Engineer: The surface this nanobody covers is a mostly helical patch, edged by loops and strands, on an ester cyclase from Geodermatophilaceae.

The target sequence is: MCTDAMTPAETVSAFHRALELRDDSAFGLIAEDFLQHAAGPQGREGFRQTLTTLDHDLDHPTATIHRVVAQNDLVVVQLTMHGRHVASTMPLLAELPPTGNAVAWDFIHIWRVADSSIIEHWACRDDVGLLAQVGGWPQPS

The starting binder is: QLQLVESGGGLVQAGGSMRLSCAASRNIEDYEMGWHRQAPGKQRELVAKIFLKYQEYADSVKGRFTISRDNTKNTVYLQMNSLKVEDTAVYYCAAEVEFIKLEYWGQGTQVTVSS

Here is the predicted structure of the unmutated complex.
């Protein structure tokens, strides 16, 4: 069997590196029929739309990758997204006026990779933490 | 595993030019590729790196060295112009995957710049 393809961890890392540079070739690593289990529309174009909304609302956010763990065809990435809340078009923020606040939004992503292509995704997002930073979550006095 | 083999090193006069090649055993389009060098008794240092259309250079080689690649040949190049004696080193080709701290290295090629 020929094993000339990038490993799953290498594929996901290349994807994040291209996203860091805001290079559209990042989406070449996403399968056209990409299966999204997290919130948002399906497919490569659905995922592009989700990231475009994040860029708009959080003013071109950056990510700090803390951990990458891979086993077989799955890659888990723990990261923090850093941005500034300048618009509220994503559903999570839709009822909130933009605050201008710097925000840090924690994620755990799970990616599935086949043949150096990202084909599937799950996520856990710290939405309560984000909302707390922008006045969208009840706080004790 | 990804294998990297450098070639093109040798002896060259100061002020001269030389091109190094790094042949890879698989497609390198999505790797961050680079050249590093190590002079005797010194630490290995980054010379140049390339990822997609983006290049970075060490200050000491800016304007004199150019990194490029040909993805159809799975090959990375380092064009070295206006060579100086202080460019004498073993030059290593590397592929890096930053977020998982994975590095693939070639065996190196000697470049000797004589005055």
């Amino acid at each position: 069997m020929c094993t000339d393809a990038m490993t799953p961890a290498e594929t996901v890392s290349a994807f994040h590196r291209a996203l860091e540079l805001r290079d559209d070739s990042a989406f070449g690593l996403i399968a056209e029929d990409f299966l999204q289990h997290a919130a948002g529309p399906q497919g490569r174009e659905g995922f592009r739309q989700t990231l475009t909304t994040l860029d708009h609302d959080l003013d071109h956010p950056t990510a700090t990758i803390h951990r990458v763990v891979a086993q077989n065809d799955l890659v888990v990435v723990q990261l923090t997204m850093h941005g500034r809340h300048v618009a509220s078009t994503m559903p999570l923020l839709a009822e909130l006026p933009p605050t201008g606040n710097a925000v840090a939004w924690d994620f755990i992503h799970i990616w599935r990779v086949a043949d150096s292509s990202i084909i599937e995704h799950w996520a856990c997002r710290d939405d309560v933490g984000l909302l707390a930073q922008v006045g969208g979550w009840p706080q004790p006095s | 595993q990804l294998q990297l083999v450098e070639s093109g090193g040798g002896l060259v006069q100061a002020g001269g030019s030389m091109r190094l090649s790094c042949a890879a055993s698989r497609n390198i389009e999505d790797y961050e590729m680079g050249w590093h060098r190590q002079a005797p008794g010194k630490q290995r240092e980054l010379v140049a790196k390339i990822f997609l259309k983006y290049q970075e250079y060490a200050d000491s080689v800016k304007g004199r060295f150019t990194i490029s690649r040909d993805n159809t040949k799975n090959t990375v190049y380092l064009q070295m112009n206006s060579l100086k004696v202080e460019d004498t080193a073993v030059y290593y080709c590397a592929a890096e995957v930053e977020f998982i701290k994975l590095e693939y290295w070639g065996q190196g090629t000697q470049v000797t710049v004589s005055s």

Numbering runs sequentially along each chain, without an antibody scheme. What are the comparisons based on?

Analyst: All structures and effects are computed, and none has been confirmed by experiment. Each step makes one mutation in the best binder so far, the reference, and is judged against it.

Engineer: What does R26N do in CDR1?

Analyst: The predicted effect is negative. Arginine hydrogen bonds to the backbone of target D4 and A5 and forms a salt bridge with target E10. Asparagine keeps only the contacts with D4, which suggests it is too short to span this loop.

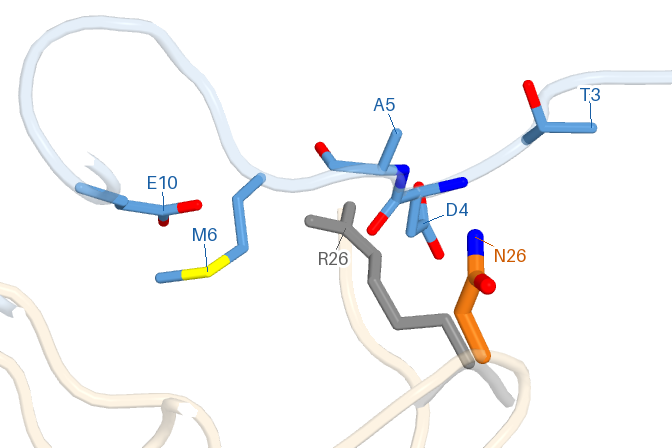
R26N near target D4, A5 and E10, with the old side chain gray, the new one orange and target residues blue. Dashes in these pictures mark polar contacts in a single prediction; the text follows the consensus of the predictions, so the two can differ.

Engineer: And F99L, in CDR3?

Analyst: It is computed to be favorable and becomes the reference. Phenylalanine lies against target S13, H16, R17 and I65. Leucine gives up R17 but adds target V12 and V68, and its backbone hydrogen bonds to S13. The smaller, branched side chain probably settles better between helix and strand.

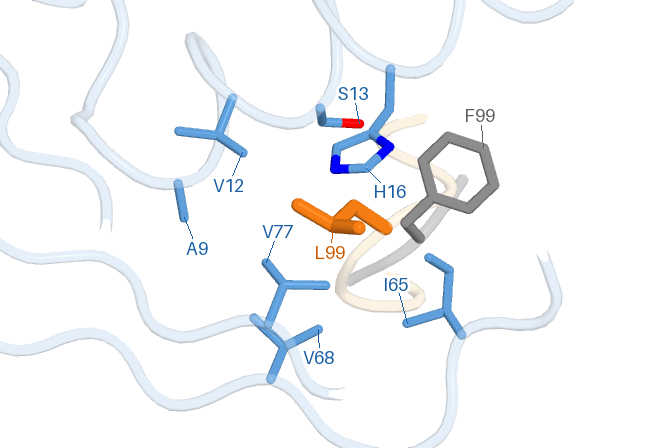
F99L among target V12, S13, H16, I65 and V68.

Engineer: What about L99K at the same position?

Analyst: The modelled interaction gets much weaker, so leucine stays. The lysine variant cannot be placed reliably, leaving no new contacts to read. A likely cause is the cost of burying a charge where leucine meets the nonpolar target residues V12, I65 and V68.

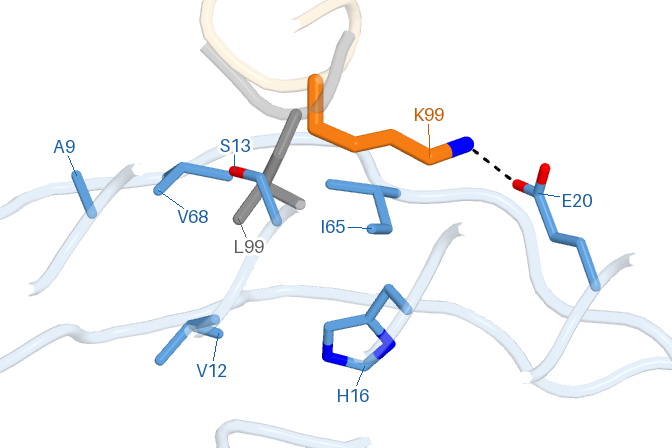
L99K with target V12, H16, I65 and V68.

Engineer: How does D30Y fare in CDR1?

Analyst: It is predicted to boost binding and is carried forward. In the reference, aspartate touches only target M6. Tyrosine also covers target S25 and L29 and hydrogen bonds to the S25 backbone. A broad ring seems to suit the methionine and leucine better than a short, charged group.

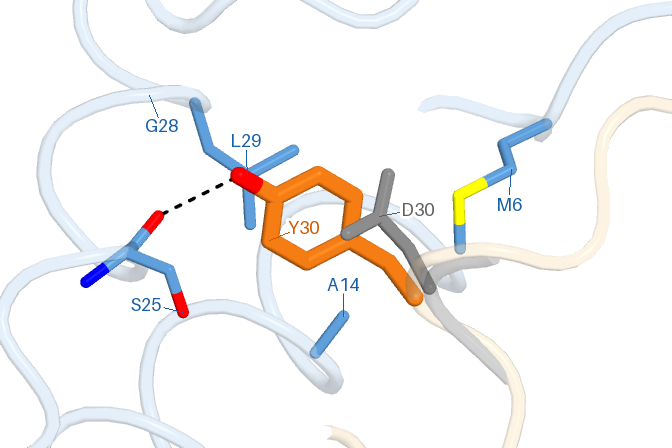
D30Y beside target M6, S25 and L29.

Engineer: And its neighbor, Y31W?

Analyst: That is predicted to be harmless, with no gain, so the reference stands. Both rings rest on target M6 and E10, but tryptophan lacks tyrosine's hydrogen bond to E10. That bond may be dispensable, or offset by a salt bridge appearing between binder E98 and target R17.

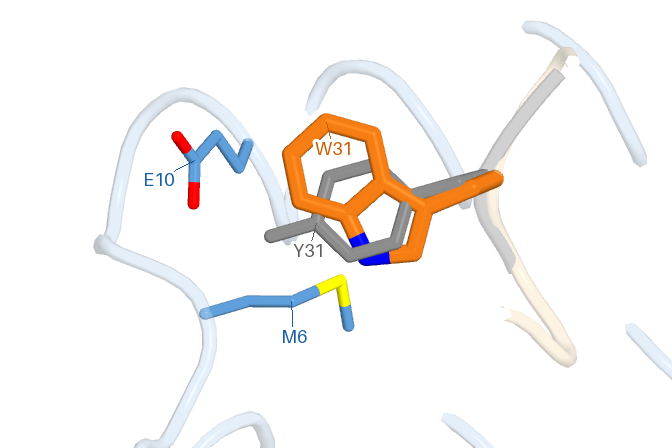
Y31W with target M6 and E10.

Engineer: What happens with Y30S?

Analyst: This step is computed to be unfavorable. Serine retains target M6 but loses S25 and L29, along with the backbone hydrogen bond. A hydroxyl alone apparently cannot replace the ring's reach and surface, and tyrosine remains.

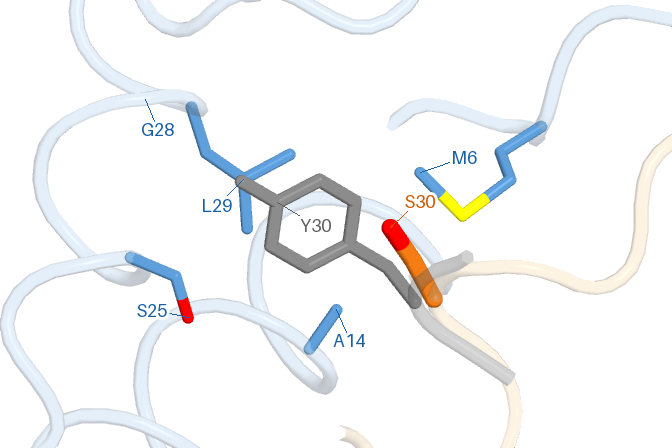
Y30S near target M6, S25 and L29.

Engineer: Back in CDR3, what does I100S do?

Analyst: It is predicted to diminish binding and is dropped. Isoleucine contacts target A9, E10 and V68, whereas serine reaches only E10. Binder L99 also loses touch with target S13 and V68, so isoleucine may both cover nonpolar surface and steady its neighbor.

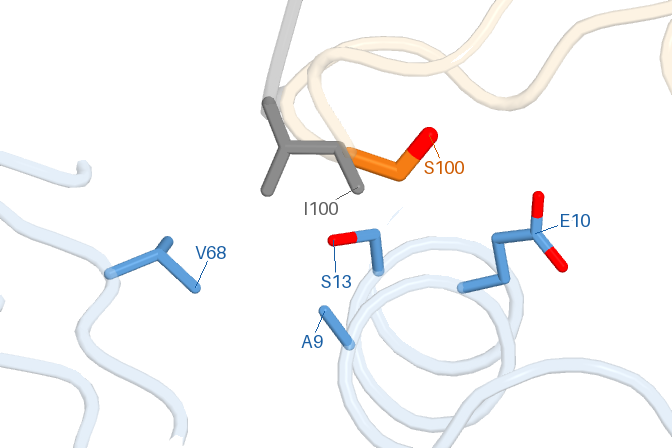
I100S with target A9, E10 and V68.

Engineer: And I100M?

Analyst: The predicted effect is negative, and isoleucine stays. Methionine keeps target A9 and V68 while losing E10, a difference that hardly explains the result. The site may prefer a compact, branched side chain to a flexible one, which gives up more freedom when held in place.

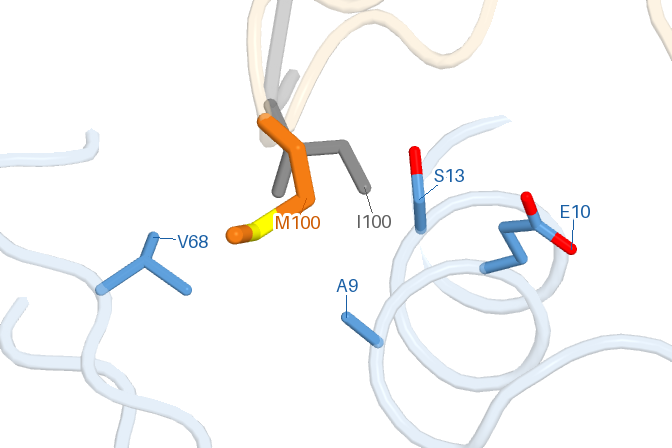
I100M beside target A9, E10 and V68.

Engineer: What comes of Y54H, in CDR2?

Analyst: The modelled interaction gets stronger, making this the reference. Histidine, like tyrosine, sits against target L21 and D23 and hydrogen bonds to D23, so its own contacts do not explain the gain. Binder Y30 and F51 both pick up target A14, perhaps because the smaller ring lets the binder seat differently.

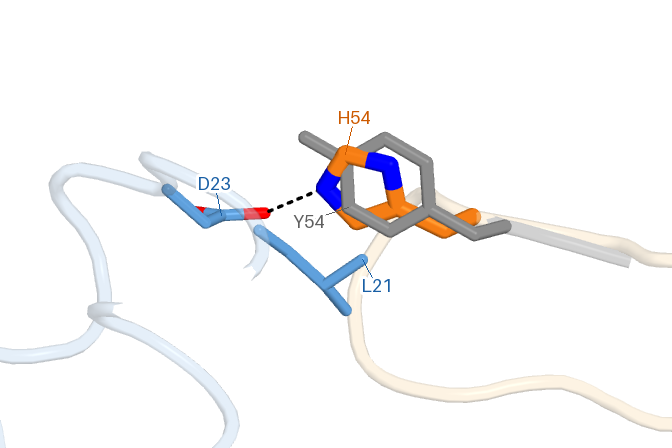
Y54H with target L21 and D23.

Engineer: How about Y31P, in CDR1?

Analyst: It is predicted to be very harmful and is not kept. Tyrosine's contacts with target M6 and E10 disappear, and proline finds no lasting partner. Binder Y30 and L52 also lose target S25. Proline restricts the backbone and lacks an amide hydrogen, so it may distort the loop.

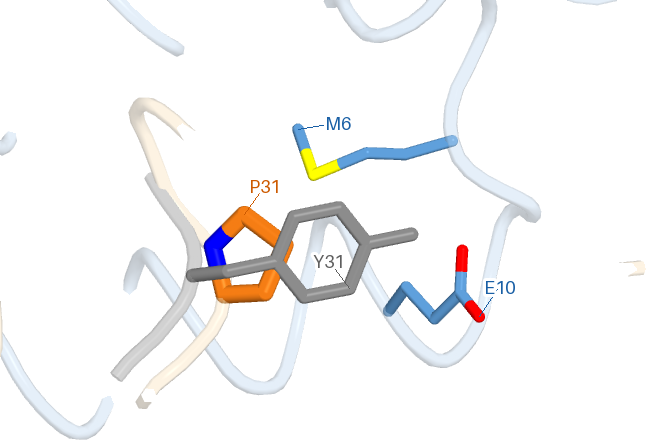
Y31P near target M6 and E10.

Engineer: What does L99W do in CDR3?

Analyst: It is computed to be unfavorable, so leucine remains. Tryptophan keeps target S13, H16 and I65 and reaches V77, but loses V12, V68 and the backbone hydrogen bond to S13. Phenylalanine lacks those same contacts, suggesting that aromatic rings fit this hollow less well.

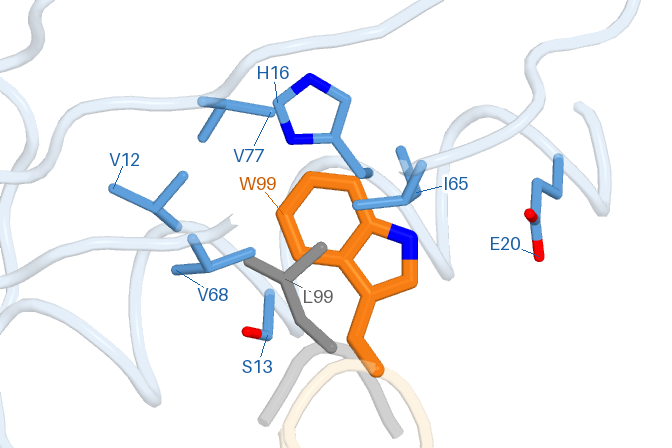
L99W among target V12, S13, H16, I65, V68 and V77.

Engineer: And R26M, in CDR1?

Analyst: The predicted effect is neutral, and arginine stays. Methionine lies along target D4 and A5 as arginine does, without the salt bridge to target E10. Set beside asparagine, this suggests length matters more than charge here, although a salt bridge gained between binder K53 and target D23 could be compensating.

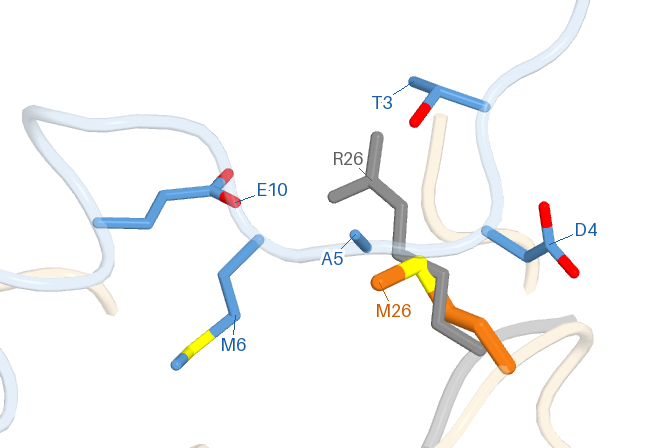
R26M with target D4, A5 and E10.

Engineer: What about Y31R?

Analyst: The modelled interaction is about as strong as before, leaving the reference in place. Arginine keeps target M6 and forms a salt bridge with target E10 in place of tyrosine's hydrogen bond. Binder R26 loses its own bridge to E10, so the two arginines may simply trade roles.

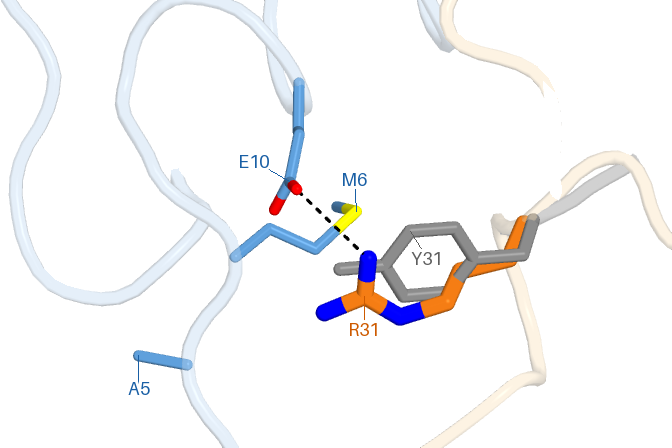
Y31R beside target A5, M6 and E10.

Engineer: In CDR2, how does H54F fare?

Analyst: It is predicted to diminish binding, so histidine is retained. Phenylalanine still touches target L21 and D23 but cannot hydrogen bond to the aspartate. That loss probably contributes, though tyrosine makes the bond and also trails histidine. With either larger ring, binder Y30 and F51 lack their contacts with target A14, so size may matter too.

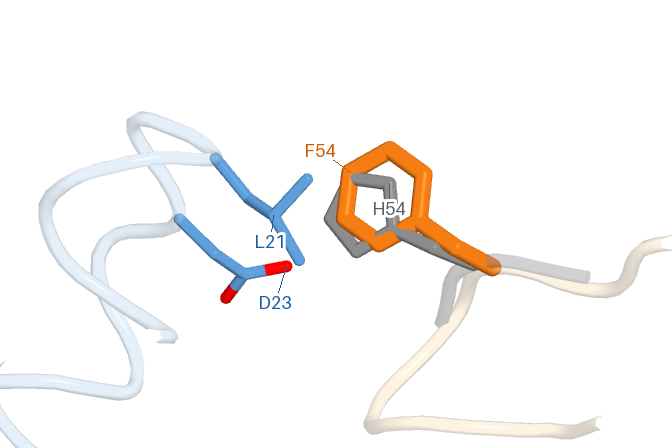
H54F near target L21 and D23.

Engineer: And F51W, in the same loop?

Analyst: The predicted effect is strongly negative, and phenylalanine stays. It spans target A14, R17, A18 and L21 along the helix, while tryptophan holds only R17. Binder H54 also loses its hydrogen bond to target D23. The bigger ring probably cannot lie close over the two alanines and displaces the loop.

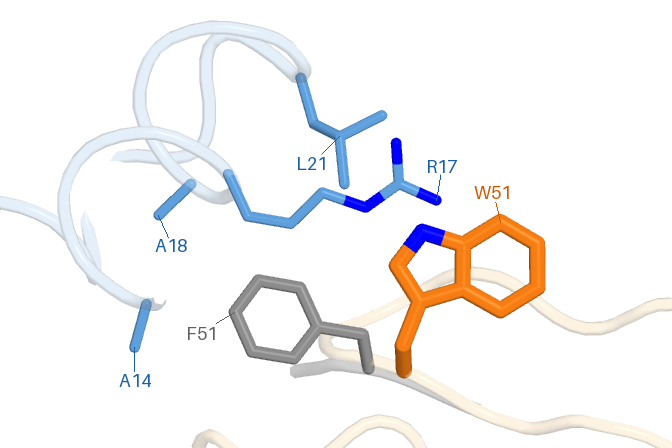
F51W with target A14, R17, A18 and L21.

Engineer: What does the nearby K53R do?

Analyst: It is computed to make little difference and is not adopted. Lysine touches target D23 in the reference, and arginine forms a salt bridge with it. Charge pairs on a surface compete with water, which may be why this one adds so little.

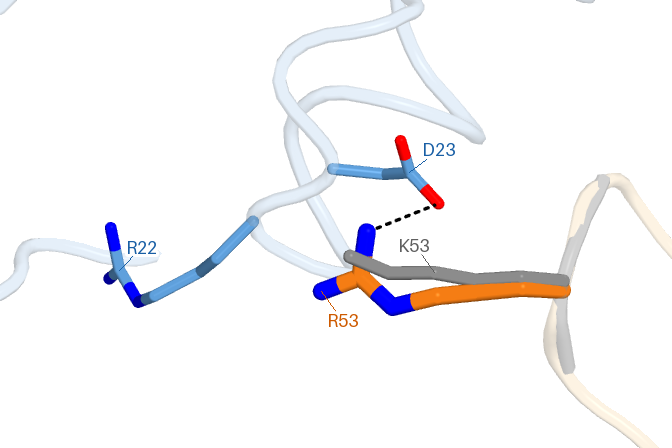
K53R beside target R22 and D23.

Engineer: And Y30W, in CDR1?

Analyst: Predicted binding is essentially unchanged, so tyrosine remains. Both rings cover target M6, A14 and L29. Tryptophan exchanges target S25 and its backbone hydrogen bond for contact with target A26, suggesting that aromatic coverage counts for more than that particular bond.

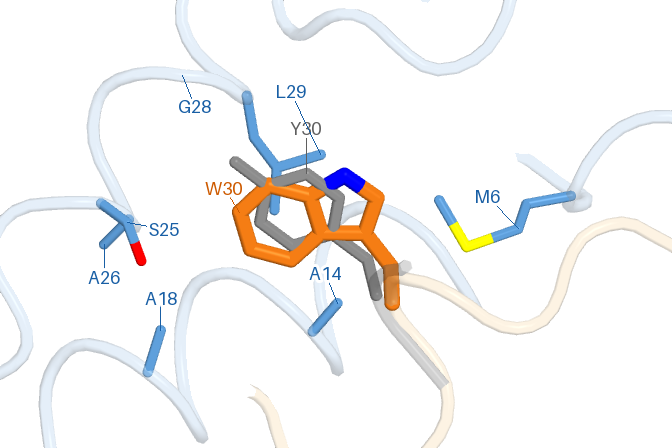
Y30W among target M6, A14, S25, A26 and L29.

Engineer: Which variant ranks highest overall?

Analyst: The one carrying D30Y, Y54H and F99L. Its modelled interaction is far stronger than that of the starting binder, and its interface is predicted with confidence.

Its sequence is: QLQLVESGGGLVQAGGSMRLSCAASRNIEYYEMGWHRQAPGKQRELVAKIFLKHQEYADSVKGRFTISRDNTKNTVYLQMNSLKVEDTAVYYCAAEVELIKLEYWGQGTQVTVSS

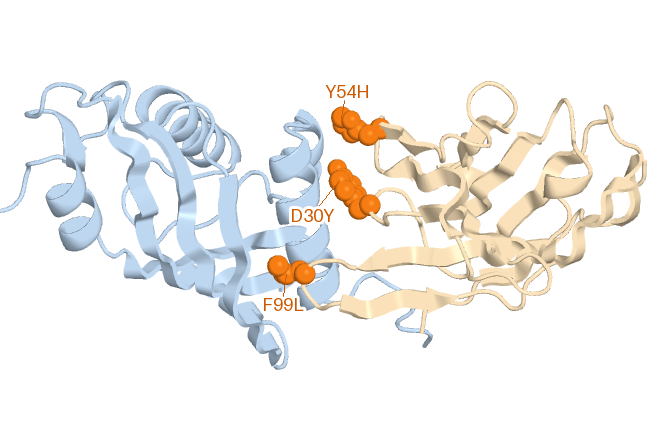
The whole final complex, with the target pale blue, the binder pale orange and side chains that differ from the start as orange spheres.

Engineer: So what does this target want from a binder?

Analyst: The predictions favor closely fitted nonpolar side chains at the core of the interface. That means leucine at binder position 99 between the target's helix and strand, isoleucine at 100 against target A9 and V68, and phenylalanine at 51 along the helix. Around them, they favor tyrosine or tryptophan at binder position 30 over target M6 and L29, and histidine at 54 as a small ring that can hydrogen bond to target D23.

Other binder positions allow more choice: arginine or methionine at 26, tyrosine, tryptophan or arginine at 31, and lysine or arginine at 53. A new salt bridge at 31 or 53 brings no predicted gain. The predictions argue against short polar side chains at 26, 30 and 100, methionine at 100, aromatic rings at 99 and the larger rings tried at 54. They argue most strongly against lysine at 99, proline at 31 and tryptophan at 51.